Biochemist: How does a minibinder grip a surface that mixes hydrophobic side chains, exposed backbone and charged groups? That is the problem at this site on riboflavin kinase from Betaproteobacteria.

The target sequence is MLSTATSLELEGEVAPGLGEGSRFTAIDWVIAEFRRKLGFIPWPGTFNLRMRGDAWDWARTRLRTATGIAITPRDGFCAAKCFGVHIAGHLTGAVVFPEMPDYPDDKFEIVAPLPIREALGLQDGDLVNLRLDLAMSARSNAAAA

The starting binder is MAREKTQKDLYKDLSELAEKHKGLSEDELVEKIKKFILEEPEYNLDAYKNPIMLELVARVQAREILKQMRKESGEEEDED

Predicted structure:
Amino acid sequence: MLSTATSLELEGEVAPGLGEGSRFTAIDWVIAEFRRKLGFIPWPGTFNLRMRGDAWDWARTRLRTATGIAITPRDGFCAAKCFGVHIAGHLTGAVVFPEMPDYPDDKFEIVAPLPIREALGLQDGDLVNLRLDLAMSARSNAAAA
Amino acid sequence: MAREKTQKDLYKDLSELAEKHKGLSEDELVEKIKKFILEEPEYNLDAYKNPIMLELVARVQAREILKQMRKESGEEEDED
């Protein structure tokens, strides 16, 4: 750990996620934001987790104040921020938090360049280990690839 | 304004690559996909500079392509 709490270790429960994620990640300006700021082409849809417990409660307070990677809104969408996330120790994606007052406290939506459920053979109810990067990917890591 | 490449575009390009090299195993196709992504400027994105991530993305694509090719051929597969 190079800095104080620049990453958070969490566990989430795989949950069904129908609807808006597939449409959101198919929008041209959204794709451009992920390509430019996160460096991948989003796979359509989101990988959804239900989050709970003391570690998550603590993480939420940290995420609220952390800068993250901004998704610049267009076409009437609200703003959102993202954090890099490692899933199951090796898959990389971005967790997306819309800046909405009614966004559920236990919701954890991941955009990734691959279908995470299929890649890891996951089913609803399975537990998945997560590591969130609070130091924003790539901003000051010229030495890291 | 040219539209940014999507997963559908990538899948289509990689499917054409796979058609040129019928009979490849999953591992062989993965290696060809990795090379393709790194050589194409519109696909050689920052996330794929991590070799582990490139491998995973390439493997997901290879598996989907090979499944589709088997379905289109209508024949039983004999690979493991």

Structural biologist: The binder's N-terminal region and central loop meet the target around R35 and the G39–P44 loop, while its third helix lies across H90–T92 and P113–P115. All structures and outcomes here are computed, so the effects are plausible but untested predictions.

Biochemist: With the starting design as the baseline, what does L56I do in the binder's third helix?

Structural biologist: Predicted affinity is essentially unchanged. Leucine touches the target's H90 and L91; isoleucine keeps L91 and trades H90 for L114. This looks like an even exchange, and the baseline stays.

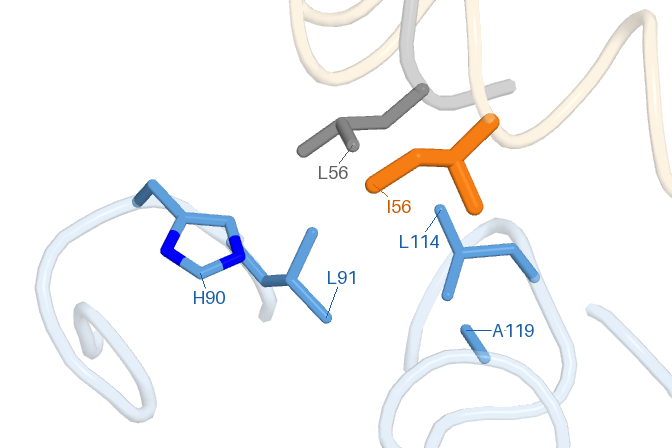
L56I near target H90, L91 and L114, with the old side chain gray, the new one orange and target residues blue. Each close-up shows one of several predicted models, with close polar atoms joined by dashes; the text follows the consensus of the predictions, so the two can differ.

Biochemist: And A47D, in the central loop?

Structural biologist: Predicted affinity decreases sharply, so it is dropped. Alanine's backbone hydrogen-bonds to the backbone of target G39. Aspartate loses that bond and rests against F40, probably a poor neighbor for a carboxylate that needs water or polar partners.

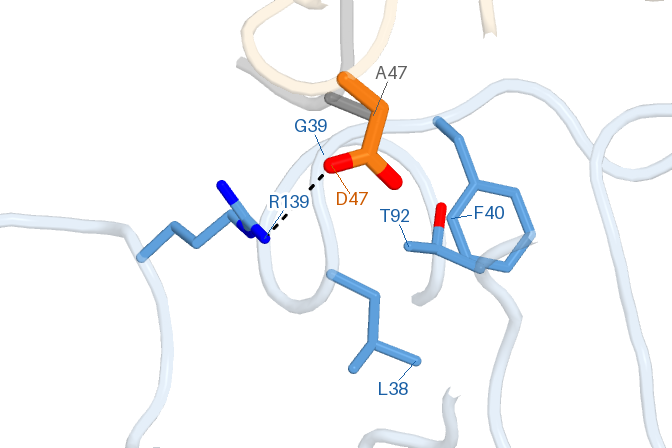
A47D with target G39, F40 and T92.

Biochemist: What about E42A, earlier in that loop?

Structural biologist: There is no real change in predicted affinity, and the baseline stands. The hydrogen bond to target R35 comes from the binder's backbone, so alanine makes it too.

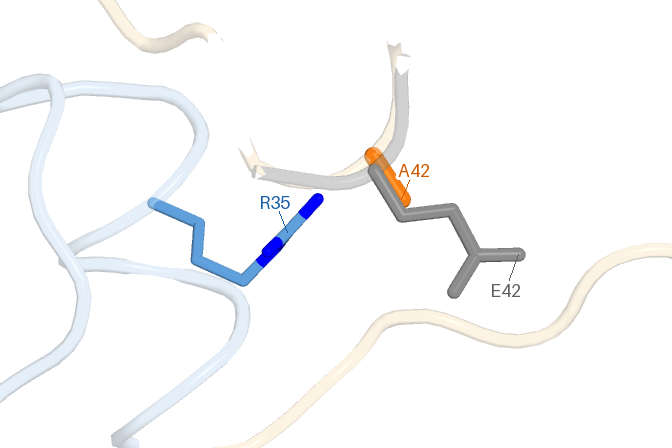
E42A beside target R35.

Biochemist: And a bulkier residue there, E42I?

Structural biologist: Again predicted affinity holds level. Isoleucine keeps the backbone bond and leans against R35, but binder K5 loses its own bond to that arginine. We keep glutamate.

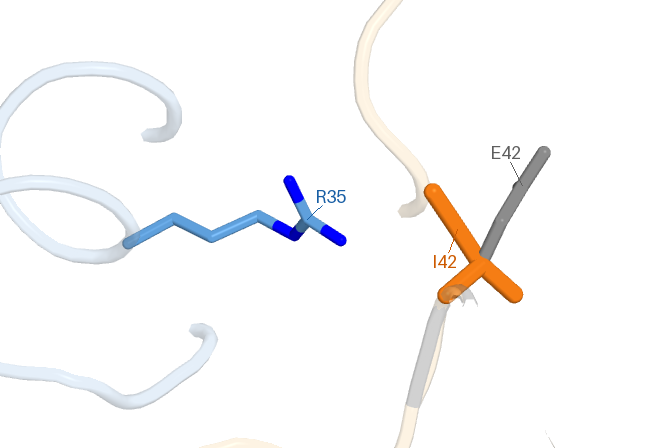
E42I beside target R35.

Biochemist: What if the loop mutation Y43H accompanies L56I?

Structural biologist: Predicted affinity decreases steeply, and the pair is discarded. Binder Y43 lies against target I41, whereas histidine finds no lasting partner. I56 touches the target's L91, L114 and A119. Since L56I alone is neutral, losing the tyrosine's hydrophobic contact is the likelier cause.

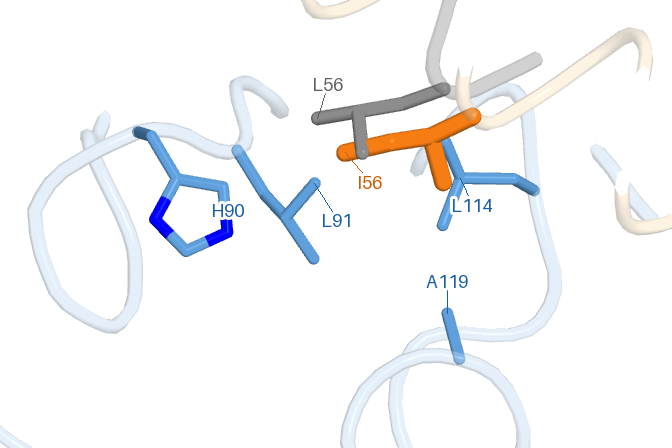
The L56I mutation of this pair, with target H90, L91, L114 and A119.

Biochemist: How does Y43Q fare with V60I, in the third helix?

Structural biologist: Predicted affinity decreases, so the baseline remains. Glutamine only grazes target R35 and I41, while I60 adds target W43 to valine's contacts with L114 and P115. Weaker contact with I41 may again be responsible, though neither mutation is isolated.

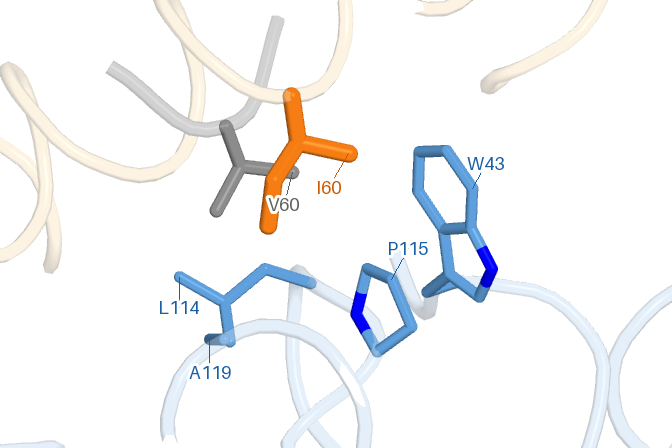
V60I with target W43, L114 and P115.

Biochemist: What comes of the adjacent loop mutations D46Q and A47R?

Structural biologist: A large decrease in predicted affinity rules them out. Originally D46 skims target G39 and A47 bonds to its backbone. The variant has no reliable placement, so its contacts cannot be read. Charge at 47 may be unwelcome, as with aspartate, but D46Q could contribute.

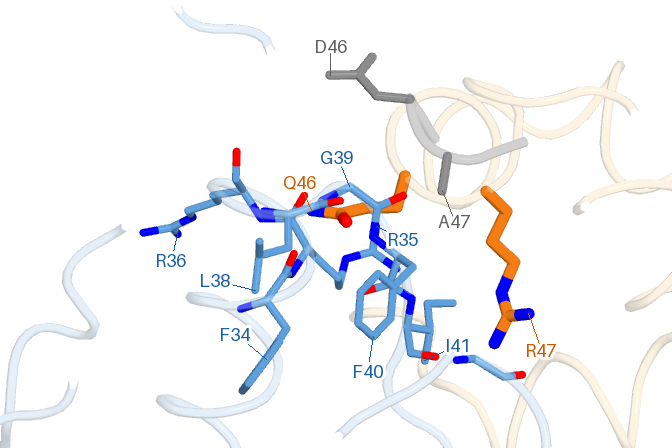
D46Q and A47R, with the variant laid onto the earlier design's pose, near target R35, G39 and F40.

Biochemist: And K5A, near the binder's N-terminus?

Structural biologist: Predicted affinity hardly moves. Alanine preserves the backbone hydrogen bond to target R35, suggesting that the lysine side chain adds little. The baseline is unchanged.

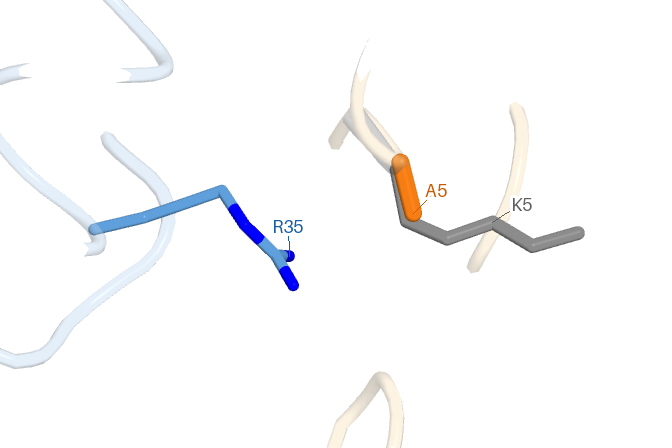
K5A beside target R35.

Biochemist: What happens with L56V and V60Y, a helical turn apart?

Structural biologist: Predicted affinity increases, and this variant becomes the baseline. The smaller V56 keeps target L91 but releases H90. Y60 retains P115, gives up L114, reaches target W43 and hydrogen-bonds to E118, while binder K5 loses its bond to R35. A ring tipped with a hydroxyl seems suited to a hydrophobic patch with an acidic edge, but the credit belongs to the pair.

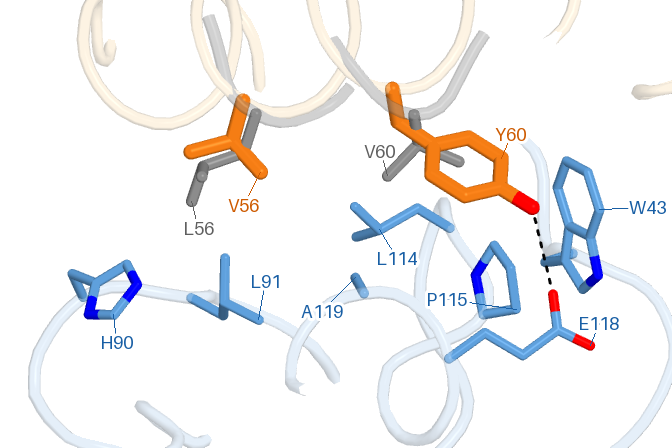
L56V and V60Y with target W43, L91, P115 and E118.

Biochemist: On that background, what does A47I do?

Structural biologist: It increases predicted affinity and joins the baseline. Isoleucine retains alanine's backbone bond to target G39 and adds side-chain contact with G39, F40 and T92. Burying nonpolar surface while keeping that bond probably explains the gain, and fits the poor showing of the variants charged here.

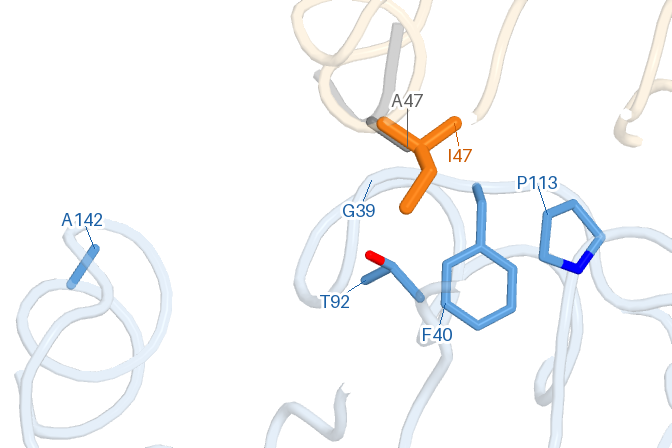
A47I with target G39, F40 and T92.

Biochemist: How about M53V with Y60R, both in the third helix?

Structural biologist: Predicted affinity decreases greatly, and neither is kept. Methionine spans the target's L91, T92 and P113, but valine only brushes P113 and L114. R60 retains W43 and P115 and forms a salt bridge with E118. Elsewhere, binder Q7 loses its bond to P113, and binder Y43 leaves I41. The salt bridge apparently cannot offset these losses, though either mutation could cause them.

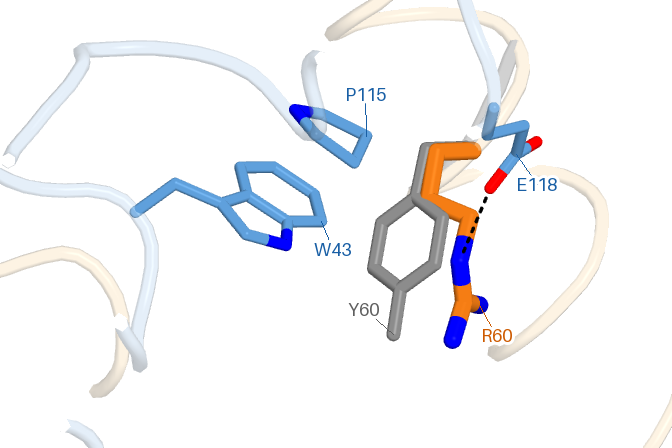
Y60R, with the old binder laid onto the new pose, near target W43, P115 and E118.

Biochemist: What about N50Q, just before that helix?

Structural biologist: Predicted affinity stays about level, so it is not adopted. Asparagine scarcely reaches target T92; the longer glutamine contacts it and forms a hydrogen bond. Binder I52 loses H90, however, and an exposed hydrogen bond may gain little over bonding to water.

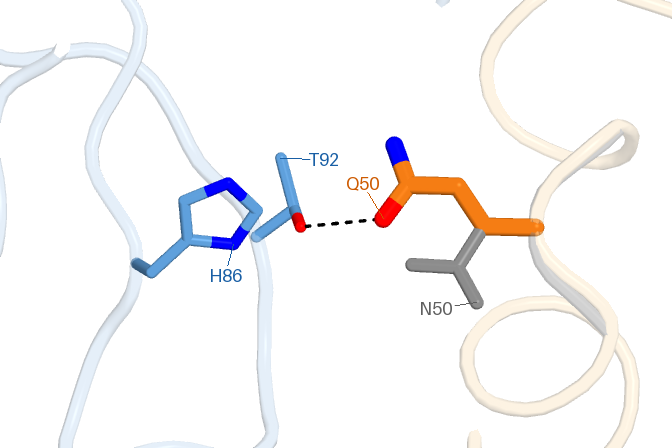
N50Q with target H86 and T92.

Biochemist: And D46S in the loop with E64L in the third helix?

Structural biologist: They leave predicted affinity much as it is, and the baseline holds. D46 now has a backbone bond to target G39 and a salt bridge to R139, and serine loses both. L64 grazes target W43, where glutamate has no stable contact. The contacts don't explain why those losses cost so little.

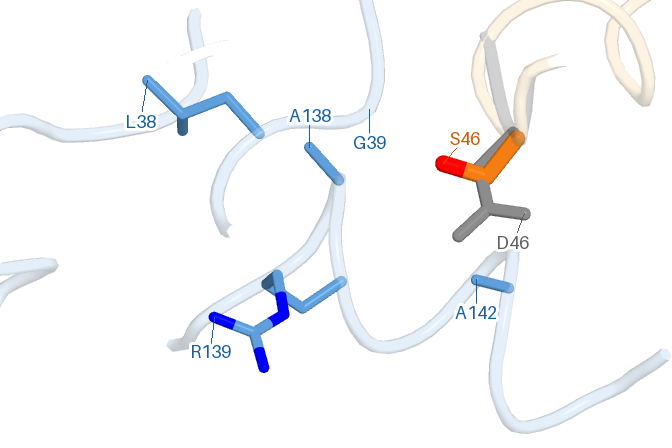
D46S with target L38, G39 and R139.

Biochemist: What do Q7E, in the first helix, and L45Y, in the loop, do together?

Structural biologist: Predicted affinity decreases markedly, so both are rejected. Q7 hydrogen-bonds to the backbone of target I41 and P113. Glutamate keeps contact with W43 and P44 but loses those bonds, plausibly because its side chain cannot donate to backbone carbonyls. Y45 keeps leucine's contacts with target R35, F40 and I41 but loses G39, and binder E42 releases R35. Either mutation could be at fault.

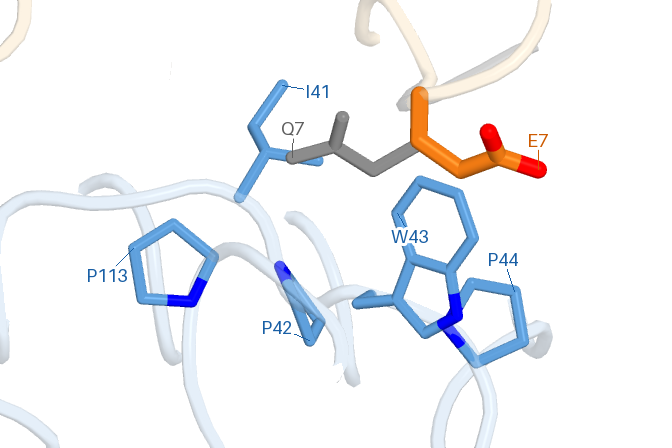
Q7E with target I41, W43, P44 and P113.

Biochemist: What about E4I, near the N-terminus, with Y60W?

Structural biologist: Predicted affinity is about the same, and we keep the baseline. I4 gives up the salt bridge to target R35 but touches D28 and I31 as well as A32 and R35. W60 loses the E118 bond, keeps W43 and P115, and adds L114 and A119. Broader hydrophobic contact may compensate for the lost polar interactions.

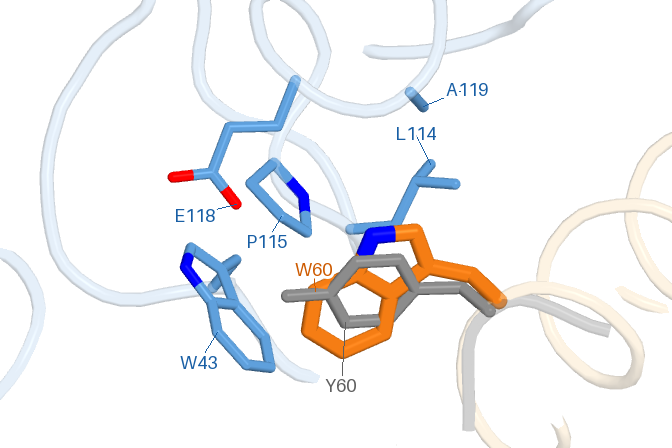
Y60W with target W43, L114, P115, E118 and A119.

Biochemist: And I52V with E64N, in the third helix?

Structural biologist: No appreciable shift in predicted affinity results, so neither is carried forward. Valine nearly loses isoleucine's contact with target H90, and neither residue at 64 engages the target. Both positions seem peripheral.

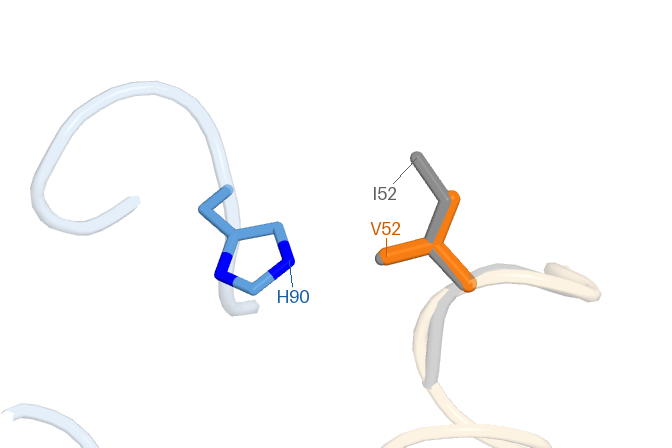
I52V beside target H90.

Biochemist: What does D80E do at the binder's C-terminus?

Structural biologist: Predicted affinity is effectively unaltered, and the baseline stays. Neither acid makes a persistent contact with the target.

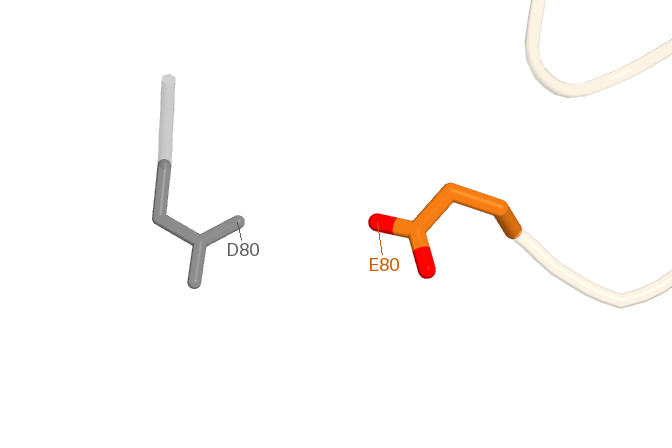
D80E, with the old binder laid onto the new pose and no target residue close enough to draw.

Biochemist: Which design comes out best overall?

Structural biologist: The one carrying A47I, L56V and V60Y. Its predicted affinity is far above that of the start, and its interface is modelled with confidence.

Its sequence is MAREKTQKDLYKDLSELAEKHKGLSEDELVEKIKKFILEEPEYNLDIYKNPIMLEVVARYQAREILKQMRKESGEEEDED

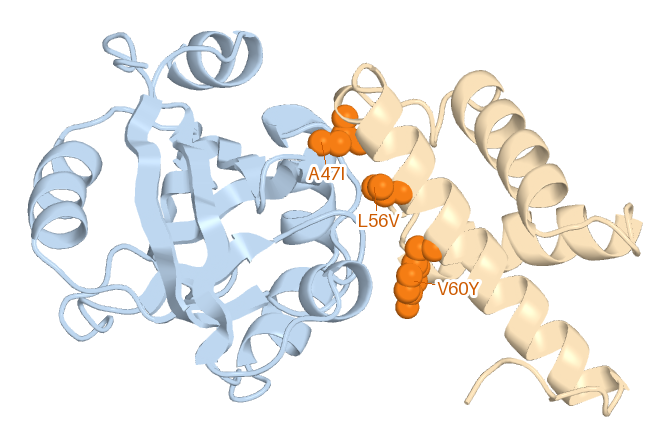
The final complex, with the target pale blue, the binder pale orange and side chains that differ from the start as orange spheres.

Biochemist: So what does this target want from a binder?

Structural biologist: The predictions favor hydrophobic contact around hydrogen bonds to the target's backbone. The clearest preference is at binder position 47, for a nonpolar side chain such as isoleucine that covers target F40 and T92 while its backbone bonds to G39. They also favor an aromatic residue at 60 against target W43 and P115, with valine at 56 against L91.

On the evidence of paired mutations, the binder should keep the amide of Q7 for the backbone of I41 and P113, the ring of Y43 against I41, L45 beside F40, and the long M53 across L91, T92 and P113. Positions 5, 42, 50, 52, 64 and 80 tolerate the substitutions tried. The predictions argue against charge at 47, smaller polar replacements at 43, and sacrificing hydrophobic contact or backbone hydrogen bonds for a new salt bridge.